The target was a DUF5591 domain-containing protein.

Target sequence: MSRIIPEEERSAEPLDTENIIYHPDMIRANEWIVTEYEIPVRKICIFVPCSKKKPYHESPSHRQFDKVIFSMLEQDDVHIVTFGTCGVTPRELDTEYPFMNYSFMMGKCNVTKIKSDFLKIETKRLSEYLLRTKDNYEYRIAYCIGDFREAMTRATQETGIDVKIVPDEETIQKNIQPNKKFVFSSLSCPDYLKDFRNAIRKGIKKTGLPQKEKMKIDSEGDTNDTEWYEF

Starting binder sequence: MSRRDRRLRRRIRRLARRELRGGPSQFRRLARAVLELIEDNPDAEFIMDEVEDQIVSDDFSVLVDVLRAEANPRQRRLLERLLR

The two are predicted to dock like this:
């Protein structure tokens, strides 16, 4: 049985289109999360981008994120929250309609108005989530680049709620190609993953969580860790 | 899904895994490999779908920019149809 939008209440409008950010069921579901859903209380919240493959937790990218996260944190210490095209969606809801039922990625959108609206809408959704959850988490991390990073940056500025946004700006600058106006590196980049691991380590210290034994990464140096490559 | 499709999926996953590990220019290498794989290939849509499954939505606009930058004119025309 659907928790968010019962089948008989679902919009007849097509969900999986470039207009998904305006879809009434996406709007309703995101509103339900910040008004009705009992959002878990955890020491650390980690925001990661949505994926095309559903559910998110089975996607290759999210499996990679999970290997990094759970090499350092226990399940009860962290709340993983997906954001982007979907709005802002706690990981445990990733099998729910409408979050399970779309594959469109904002990076495919070539409509200028929609791209501009995405930044405004996603900033608002992130701001509402941060405000709703200001007392749920002691430390917050977002692993993102591009427009998703811009939306999170704006949301932190609007709300005054701190989020550690990685990769660090310095790391991104090292990866910008001189004669191009964009980054050539993905969130699978070793330098970016190093920043992600460092942010988690800082969160563990700041929240008083125990160190999860001696981490291979700390004893062996940075990002050449073989387990981050397993899909 | 057919046996052929499963083999192609596995090949694309290995390709993406290899290229995405390879340092700061991994999207350039992935883009070049993808462009070669889709050229004159009836499975081009399947290949693109599988590549898209390997990355997060946040990375996709970067990949698209790199694909466009690396494509020759013939590859570019195909790519633009696939991205619609």
């Amino acid at each position: 049985m659907s928790r968010i939008i019962p089948e008989e209440e679902r919009s007849a409008e097509p969900l999986d289109t470039e207009n998904i950010i305006y879809h009434p069921d996406m709007i309703r579901a995101n509103e339900w999360i910040v008004t009705e859903y009992e959002i878990p209380v955890r020491k650390i919240c980690i925001f990661v981008p949505c994926s095309k493959k559903k559910p998110y937790h089975e996607s290759p990218s999210h499996r990679q994120f999970d290997k990094v996260i759970f090499s350092m944190l226990e399940q009860d210490d962290v709340h993983i929250v997906t954001f982007g095209t979907c709005g802002v969606t706690p990981r445990e809801l990733d099998t729910e309609y409408p979050f399970m039922n779309y594959s469109f990625m904002m990076g495919k959108c070539n409509v200028t108005k929609i791209k501009s609206d995405f930044l405004k809408i996603e900033t608002k959704r992130l701001s509402e989530y941060l405000l709703r959850t200001k007392d749920n988490y002691e430390y917050r991390i977002a692993y993102c680049i591009g427009d998703f990073r811009e939306a999170m940056t704006r949301a932190t500025q609007e709300t005054g709620i701190d989020v550690k946004i990685v990769p660090d700006e310095e790391t991104i600058q090292k990866n910008i190609q001189p004669n191009k106006k964009f980054v050539f590196s993905s969130l699978s980049c070793p330098d970016y993953l190093k920043d992600f691991r460092n942010a988690i380590r800082k969160g563990i210290k700041k929240t008083g969580l125990p160190q999860k034994e001696k981490m291979k990464i700390d004893s062996e140096g940075d990002t050449n860790d073989t387990e981050w490559y397993e899909f | 899904m057919s046996r052929r499709d499963r083999r192609l999926r596995r090949r694309i996953r290995r390709l993406a895994r290899r290229e995405l590990r390879g340092g700061p220019s991994q999207f350039r290498r992935l883009a070049r490999a993808v462009l070669e794989l889709i050229e004159d290939n009836p499975d081009a849509e399947f290949i693109m779908d599988e590549v898209e499954d390997q990355i997060v939505s946040d990375d996709f606009s970067v990949l698209v920019d790199v694909l466009r930058a690396e494509a020759n004119p013939r590859q570019r025309r195909l790519l633009e149809r696939l991205l619609r």

All structures and binding outcomes described here were predicted computationally, and none was measured experimentally.

In the S57D variant, predicted binding was stronger than in the starting design. Binder S57, at the start of helix 4, had hydrogen-bonded to the backbone of target C50 and packed against C50, M105 and F148. Aspartate kept the backbone-to-backbone bond and the packing, and added hydrogen bonds to target T85 and the backbone of M106 and G107. Binder S61 also came to rest on target G107. A short carboxylate is well suited to accepting bonds from a hydroxyl and neighbouring backbone amides, which probably explained the gain. This variant became the current lead.

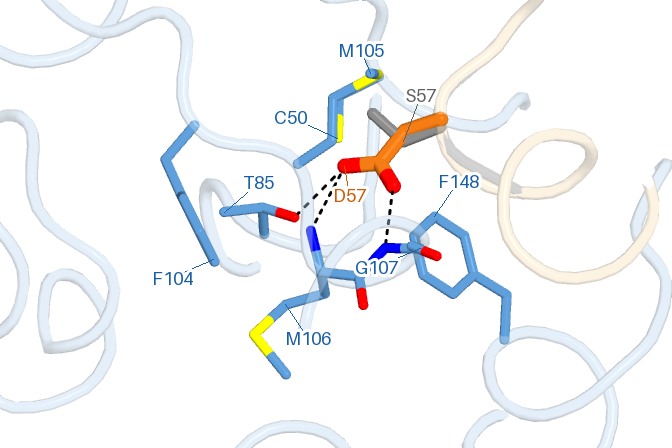
Binder edit S57D, with the old side chain in gray, the new one in orange, and target residues including C50, T85, M106 and G107 in blue. Throughout, dashed lines are the polar contacts of just the one model drawn; the text goes by what most predictions agree on, which may be fewer bonds.

With D57F swapped in, the binder was predicted to be much weaker than the current lead. The variant could not be placed reliably on the target, so its contacts were unknown. A phenyl ring cannot make aspartate's side-chain hydrogen bonds and may also have been too bulky for the space beside target T85. D57 was retained.

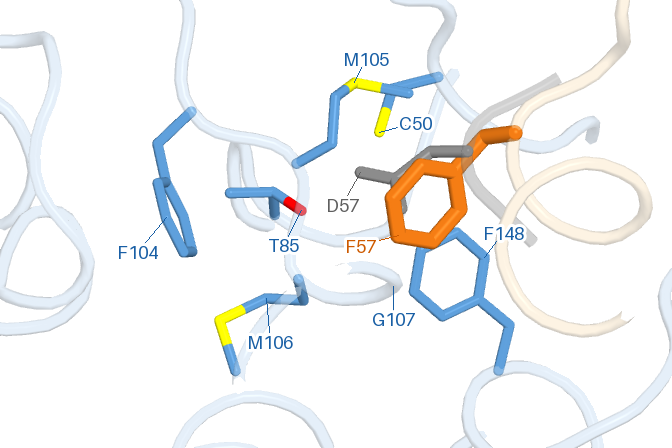
Binder edit D57F among target C50, T85, M105 and F148.

Given R9E/D58K, the variant was expected to fall far short of the current lead in binding. Binder R9, in helix 1, had made no consistent target contact. Binder D58, in helix 4, had lain against target P49, C144, I145, F148 and L187 and bonded to the I145 backbone. No dependable arrangement of the new complex emerged. A long, positive lysine may have fitted poorly in this largely nonpolar site, but the two charge reversals were not tested separately. Neither was kept.

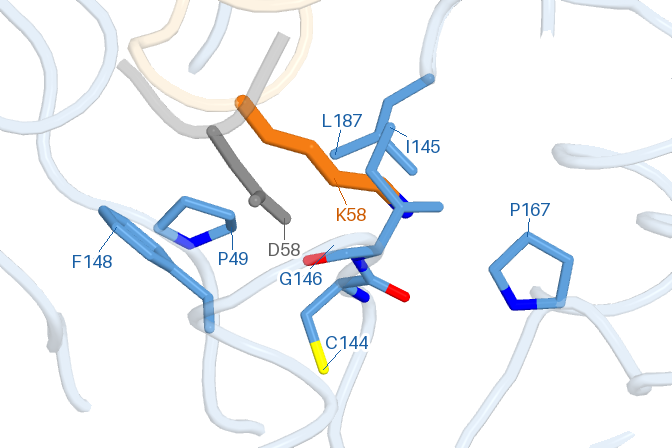
Binder edit D58K, superimposed on the earlier design's pose, with target P49, I145, F148 and L187.

For R28F/D58W, the verdict was a predicted loss in binding. In binder helix 2, R28 had rested on target F184, whereas phenylalanine met K180. Tryptophan at binder position 58 still touched target I145 and F148, but gave up P49, C144, L187 and the I145 hydrogen bond, reaching instead to M106, G107, G146 and D147. Binder D59 gained a hydrogen bond to target S186, and binder F60 lost contact with target G107. The indole may have been too large for the original site, although either edit could have caused the loss. Both were discarded.

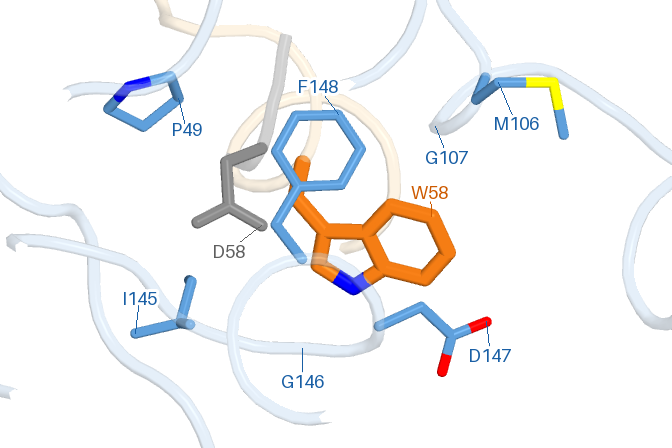
Binder edit D58W with target P49, M106, G107, I145 and F148.

In the R84A variant, modelled binding was about as strong as in the current lead. Neither arginine nor alanine at the binder's C-terminus engaged the target consistently, suggesting that this side chain contributed little. The edit was not carried forward.

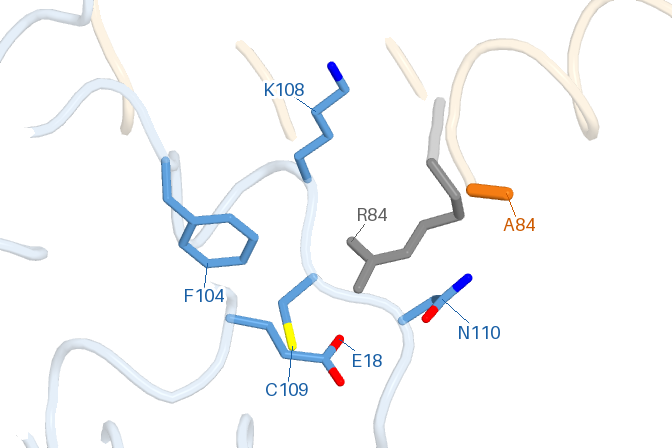
Binder edit R84A near target K108, C109 and N110.

Introducing D57N produced a far weaker predicted binder. Asparagine preserved the backbone bond to target C50, the packing against C50, M105 and F148, and the hydrogen bonds to T85 and G107. Only the bond to the M106 backbone disappeared. The edit removes the negative charge and replaces an acceptor oxygen with a donor group while scarcely changing shape. The size of the loss therefore suggested that the carboxylate mattered more than the small change in contacts implied. The current lead stood.

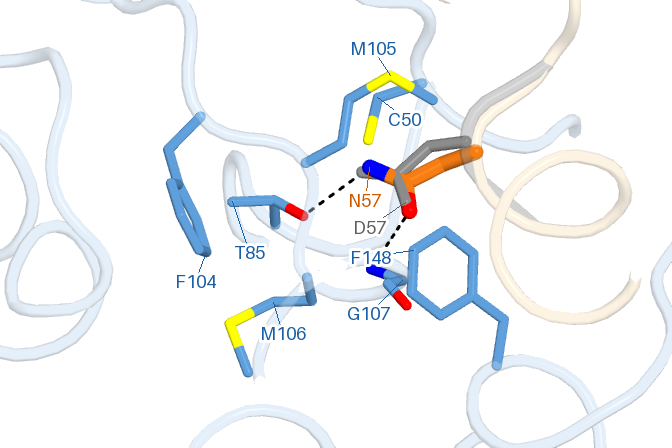
Binder edit D57N with target C50, T85, M106 and G107.

With E19G, the variant was expected to surpass the current lead in binding by a wide margin. Position 19, in binder helix 1, had no persistent target contact before or after the edit. Its neighbour L20, however, gained a hydrogen bond from its backbone to target S186, while packing was lost between binder F27 and target S186 and between binder E52 and target K108. Glycine may have let the end of the helix adjust toward the target, though the contacts alone did not account for so large a gain. The S57D/E19G design became the current lead.

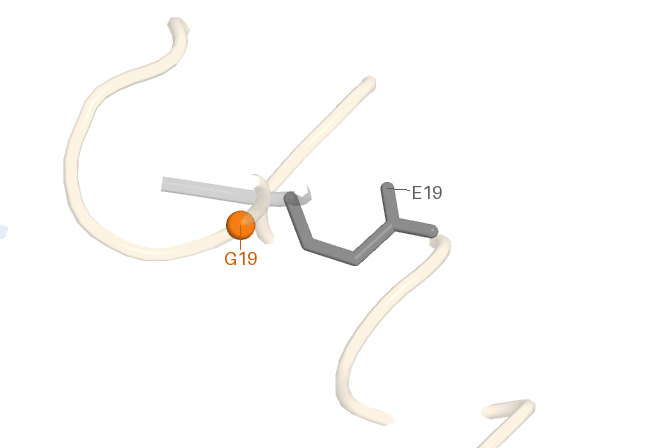
Binder edit E19G, with no target residue near enough to be drawn.

For V56S/D58A, the predicted effect on binding was roughly neutral. Binder V56, in the loop before helix 4, had packed against target P49 and F65, whereas serine only grazed these and nearby residues. Alanine at binder position 58 kept target P49 and F148 but lost both the packing and the hydrogen bond with I145. Smaller side chains thus seemed tolerable at both positions, unless one edit compensated for the other. The pair was not adopted.

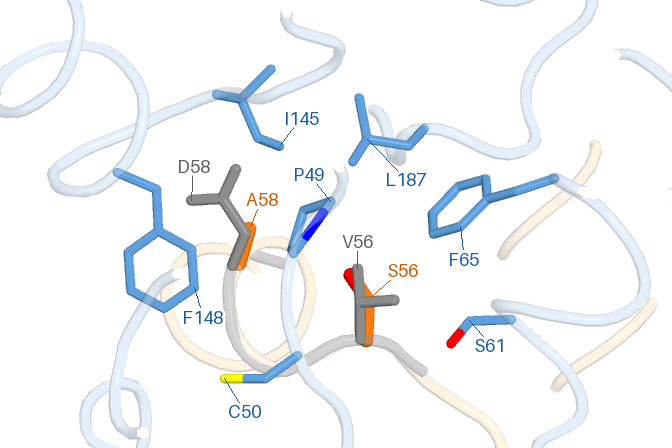
Binder edits V56S/D58A with target P49, F65, I145 and F148.

In the D57E variant, computed binding was weaker than in the current lead. Glutamate retained the charge, the packing and the bonds to target C50 and T85, but no longer bonded to the backbone of M106 or G107. Binder S61 also lost contact with target G107. Negative charge alone was apparently insufficient, and the extra methylene probably carried the carboxylate out of alignment with those backbone groups. Aspartate stayed.

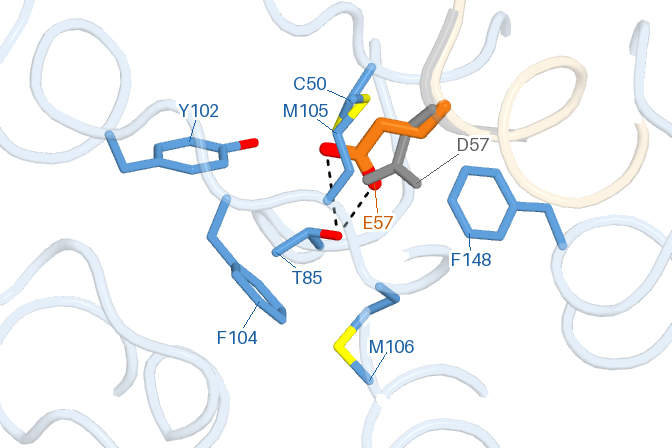
Binder edit D57E with target C50, T85, M105 and M106.

Swapping in S25D/I55M gave a stronger predicted binder. Position 25, in binder helix 2, made no lasting target contact as either serine or aspartate. In the binder loop, I55 had brushed target S51, K52 and S61, and methionine extended this light contact to M105. Binder F27 regained its packing against target S186, and binder V56 picked up target C50. A flexible methionine may have helped the loop settle, or an aspartate near the start of helix 2 may have stabilized that helix, but their contributions could not be separated. Both edits joined the current lead.

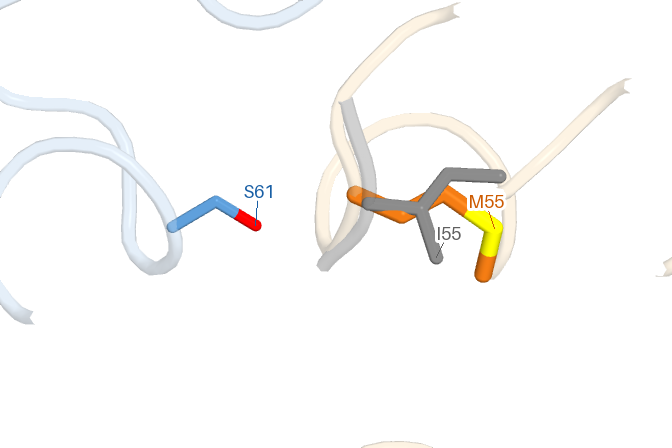
Binder edit I55M beside target S61.

Given D59E, the variant was expected to bind less well than the current lead. Binder D59, in helix 4, had packed against target S186 and L187 and bonded to the L187 backbone. Glutamate kept the bond and the S186 contact but lost the packing with L187, and binder F27 again parted from target S186. With charge unchanged, the shorter side chain appeared to fit this stretch of the target more closely. The edit was dropped.

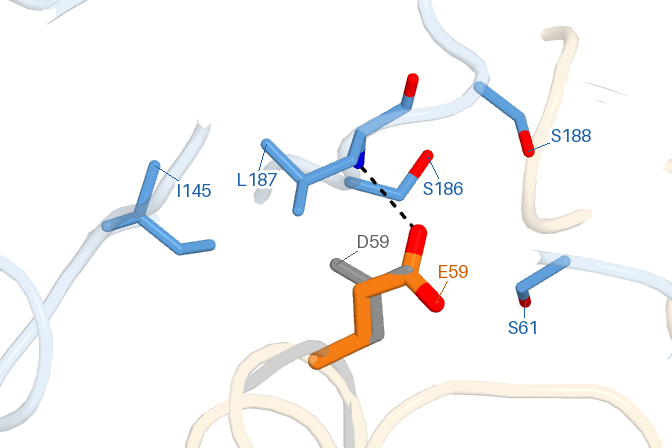
Binder edit D59E with target S186, L187 and S188.

The verdict on D57H was a loss in predicted binding. Histidine maintained hydrogen bonds to the backbone of target C50 and G107 and added packing against M106, but lost the bonds to T85 and the M106 backbone. Elsewhere, binder D53 exchanged its contact with target K53 for a salt bridge to K52, and binder D58 reached target L187. These additions apparently could not make up for a ring that reproduced only part of aspartate's bonding pattern. The current lead was unchanged.

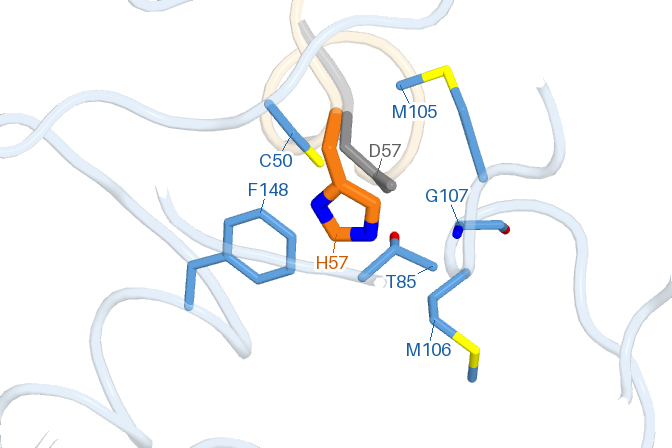
Binder edit D57H with target T85, M105, M106 and G107.

In the V56R variant, predicted binding was far weaker than in the current lead. Valine in the binder loop had sat against target P49, C50 and F65, and with arginine no trustworthy binding geometry was obtained. Because serine had been tolerated here alongside D58A, arginine's bulk and charge in a nonpolar patch were likelier causes than the mere removal of valine. V56 was retained.

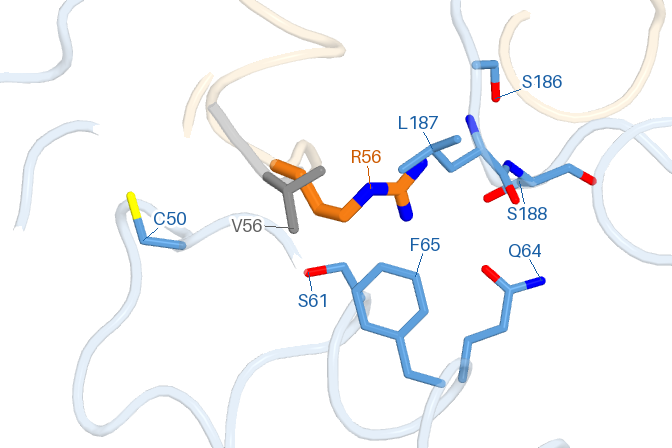
Binder edit V56R with target C50, S61, F65 and L187.

With R17A swapped in, the design was predicted to bind much like the current lead. In binder helix 1, R17 had only skimmed target Y229, while alanine packed against it. The long, charged side chain therefore seemed dispensable, and the new contact brought no evident advantage. The edit was not kept.

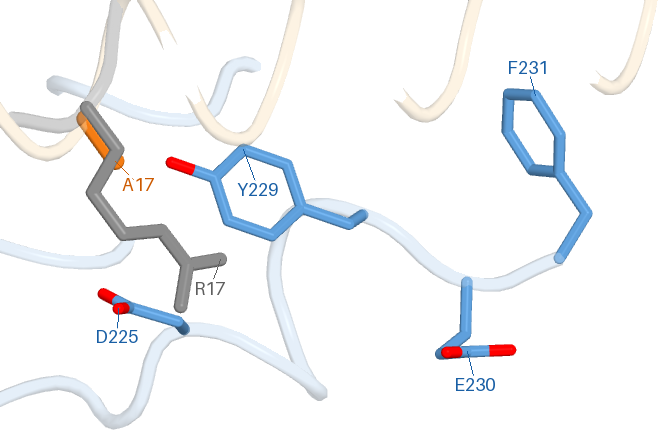
Binder edit R17A with target D225, Y229, E230 and F231.

Carrying R21Q/L83E, the variant was expected to fall short of the current lead in binding. Binder R21, in helix 1, had lain against target W228, whereas glutamine made only glancing contact with S188, C189, P190 and W228. In binder helix 5, L83 had packed against target K108, and glutamate instead hydrogen-bonded to N110. Binder F27, D53 and V62 also lost their packing with target S186, K53 and F184, respectively. Arginine pairs well with aromatic rings and leucine with the aliphatic stem of lysine, so losing either pairing could have contributed. Neither edit was adopted.

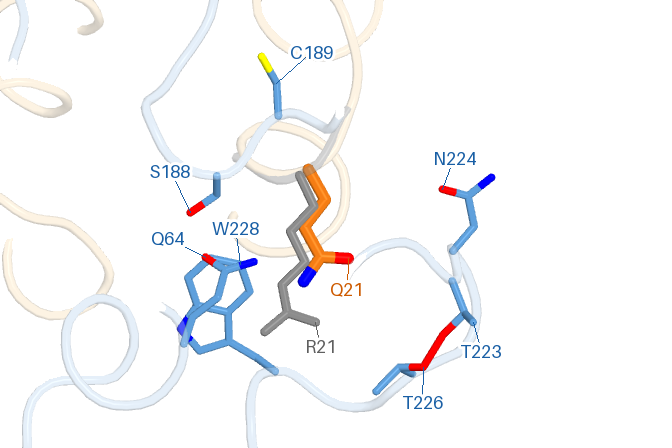
Binder edit R21Q with target S188, C189 and W228.

For D57S/V62P, the computed result was a large loss in binding. Serine at binder position 57 still bonded to the backbone of target C50, M106 and G107, but lost the T85 bond and the C50 packing. In binder helix 4, V62 had touched target F184, while proline met V183. Several other contacts shifted, including loss of packing between binder D59 and target L187. Reversing the earlier favorable edit probably cost something, and proline may have distorted the helix, but the share of each was unknown. Both were discarded.

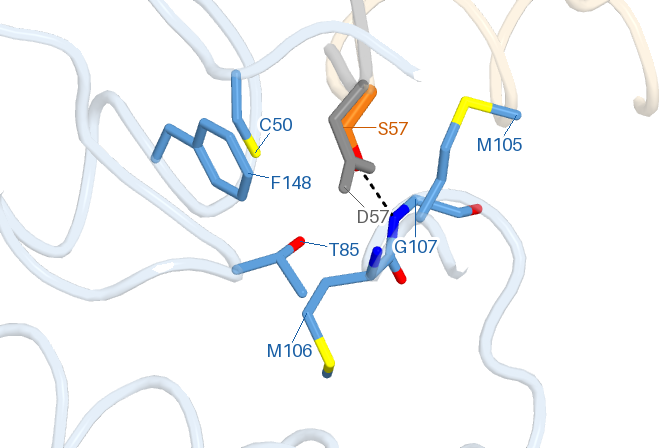
Binder edit D57S with target C50, T85, M106 and G107.

In the F27L variant, predicted binding was about equal to that of the current lead. Leucine in binder helix 2 kept phenylalanine's contact with target F184 but not that with S186, and binder D53 gained a salt bridge to target K52. An aliphatic side chain thus appeared able to stand in for the ring. The edit was not carried forward.

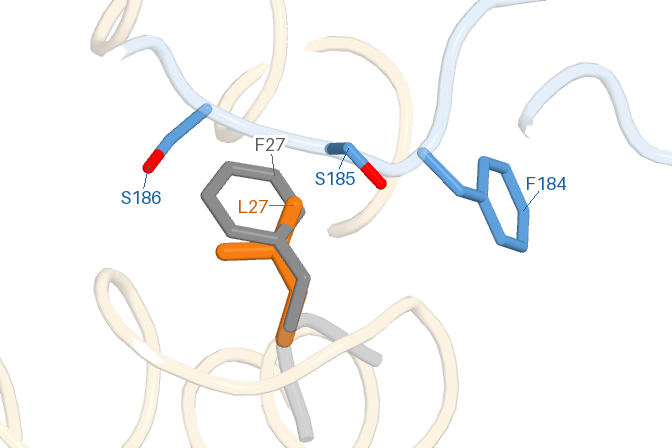
Binder edit F27L with target F184, S185 and S186.

The best design overall carried E19G/S25D/I55M/S57D. It was predicted to bind far better than the starting design, and its interface was modelled with confidence.

Final binder sequence: MSRRDRRLRRRIRRLARRGLRGGPDQFRRLARAVLELIEDNPDAEFIMDEVEDQMVDDDFSVLVDVLRAEANPRQRRLLERLLR

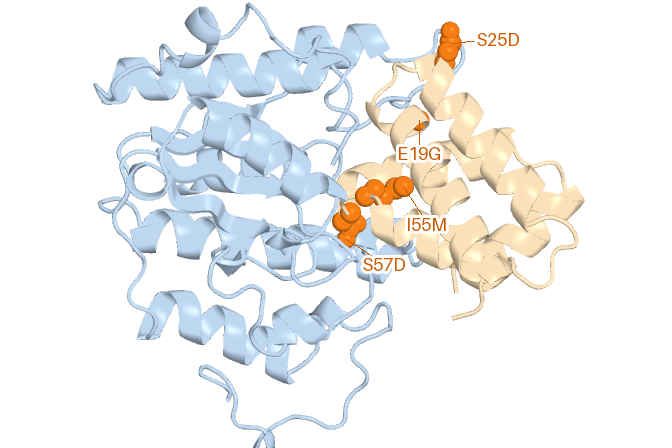
The final complex, with the target in pale blue, the binder in pale orange, and side chains that differ from the start as orange spheres.

Taken together, the predictions favored an interface centred on the start of binder helix 4 and the preceding loop. The clearest preference was for aspartate at binder position 57, bonding to target T85 and the backbone of C50, M106 and G107. Neutral, longer and ring-bearing alternatives all fared worse. Binder position 59 likewise favored aspartate over glutamate beside target S186 and L187. Positions 56 and 58 of the binder suited compact residues, either valine and aspartate or serine and alanine, against the surface formed by target P49, F65 and F148.

Around this centre, the favored design placed hydrophobic binder residues F27, V62 and V66 against target F184, with leucine acceptable at 27, and acidic binder residues D49 and E52 against target K52. The predictions also favored glycine at binder position 19 and the D25/M55 pair, despite their scant direct contact. They argued against arginine at binder position 56 and, less certainly because these edits came in pairs, against lysine or tryptophan at 58, proline at 62, and replacing R21 and L83.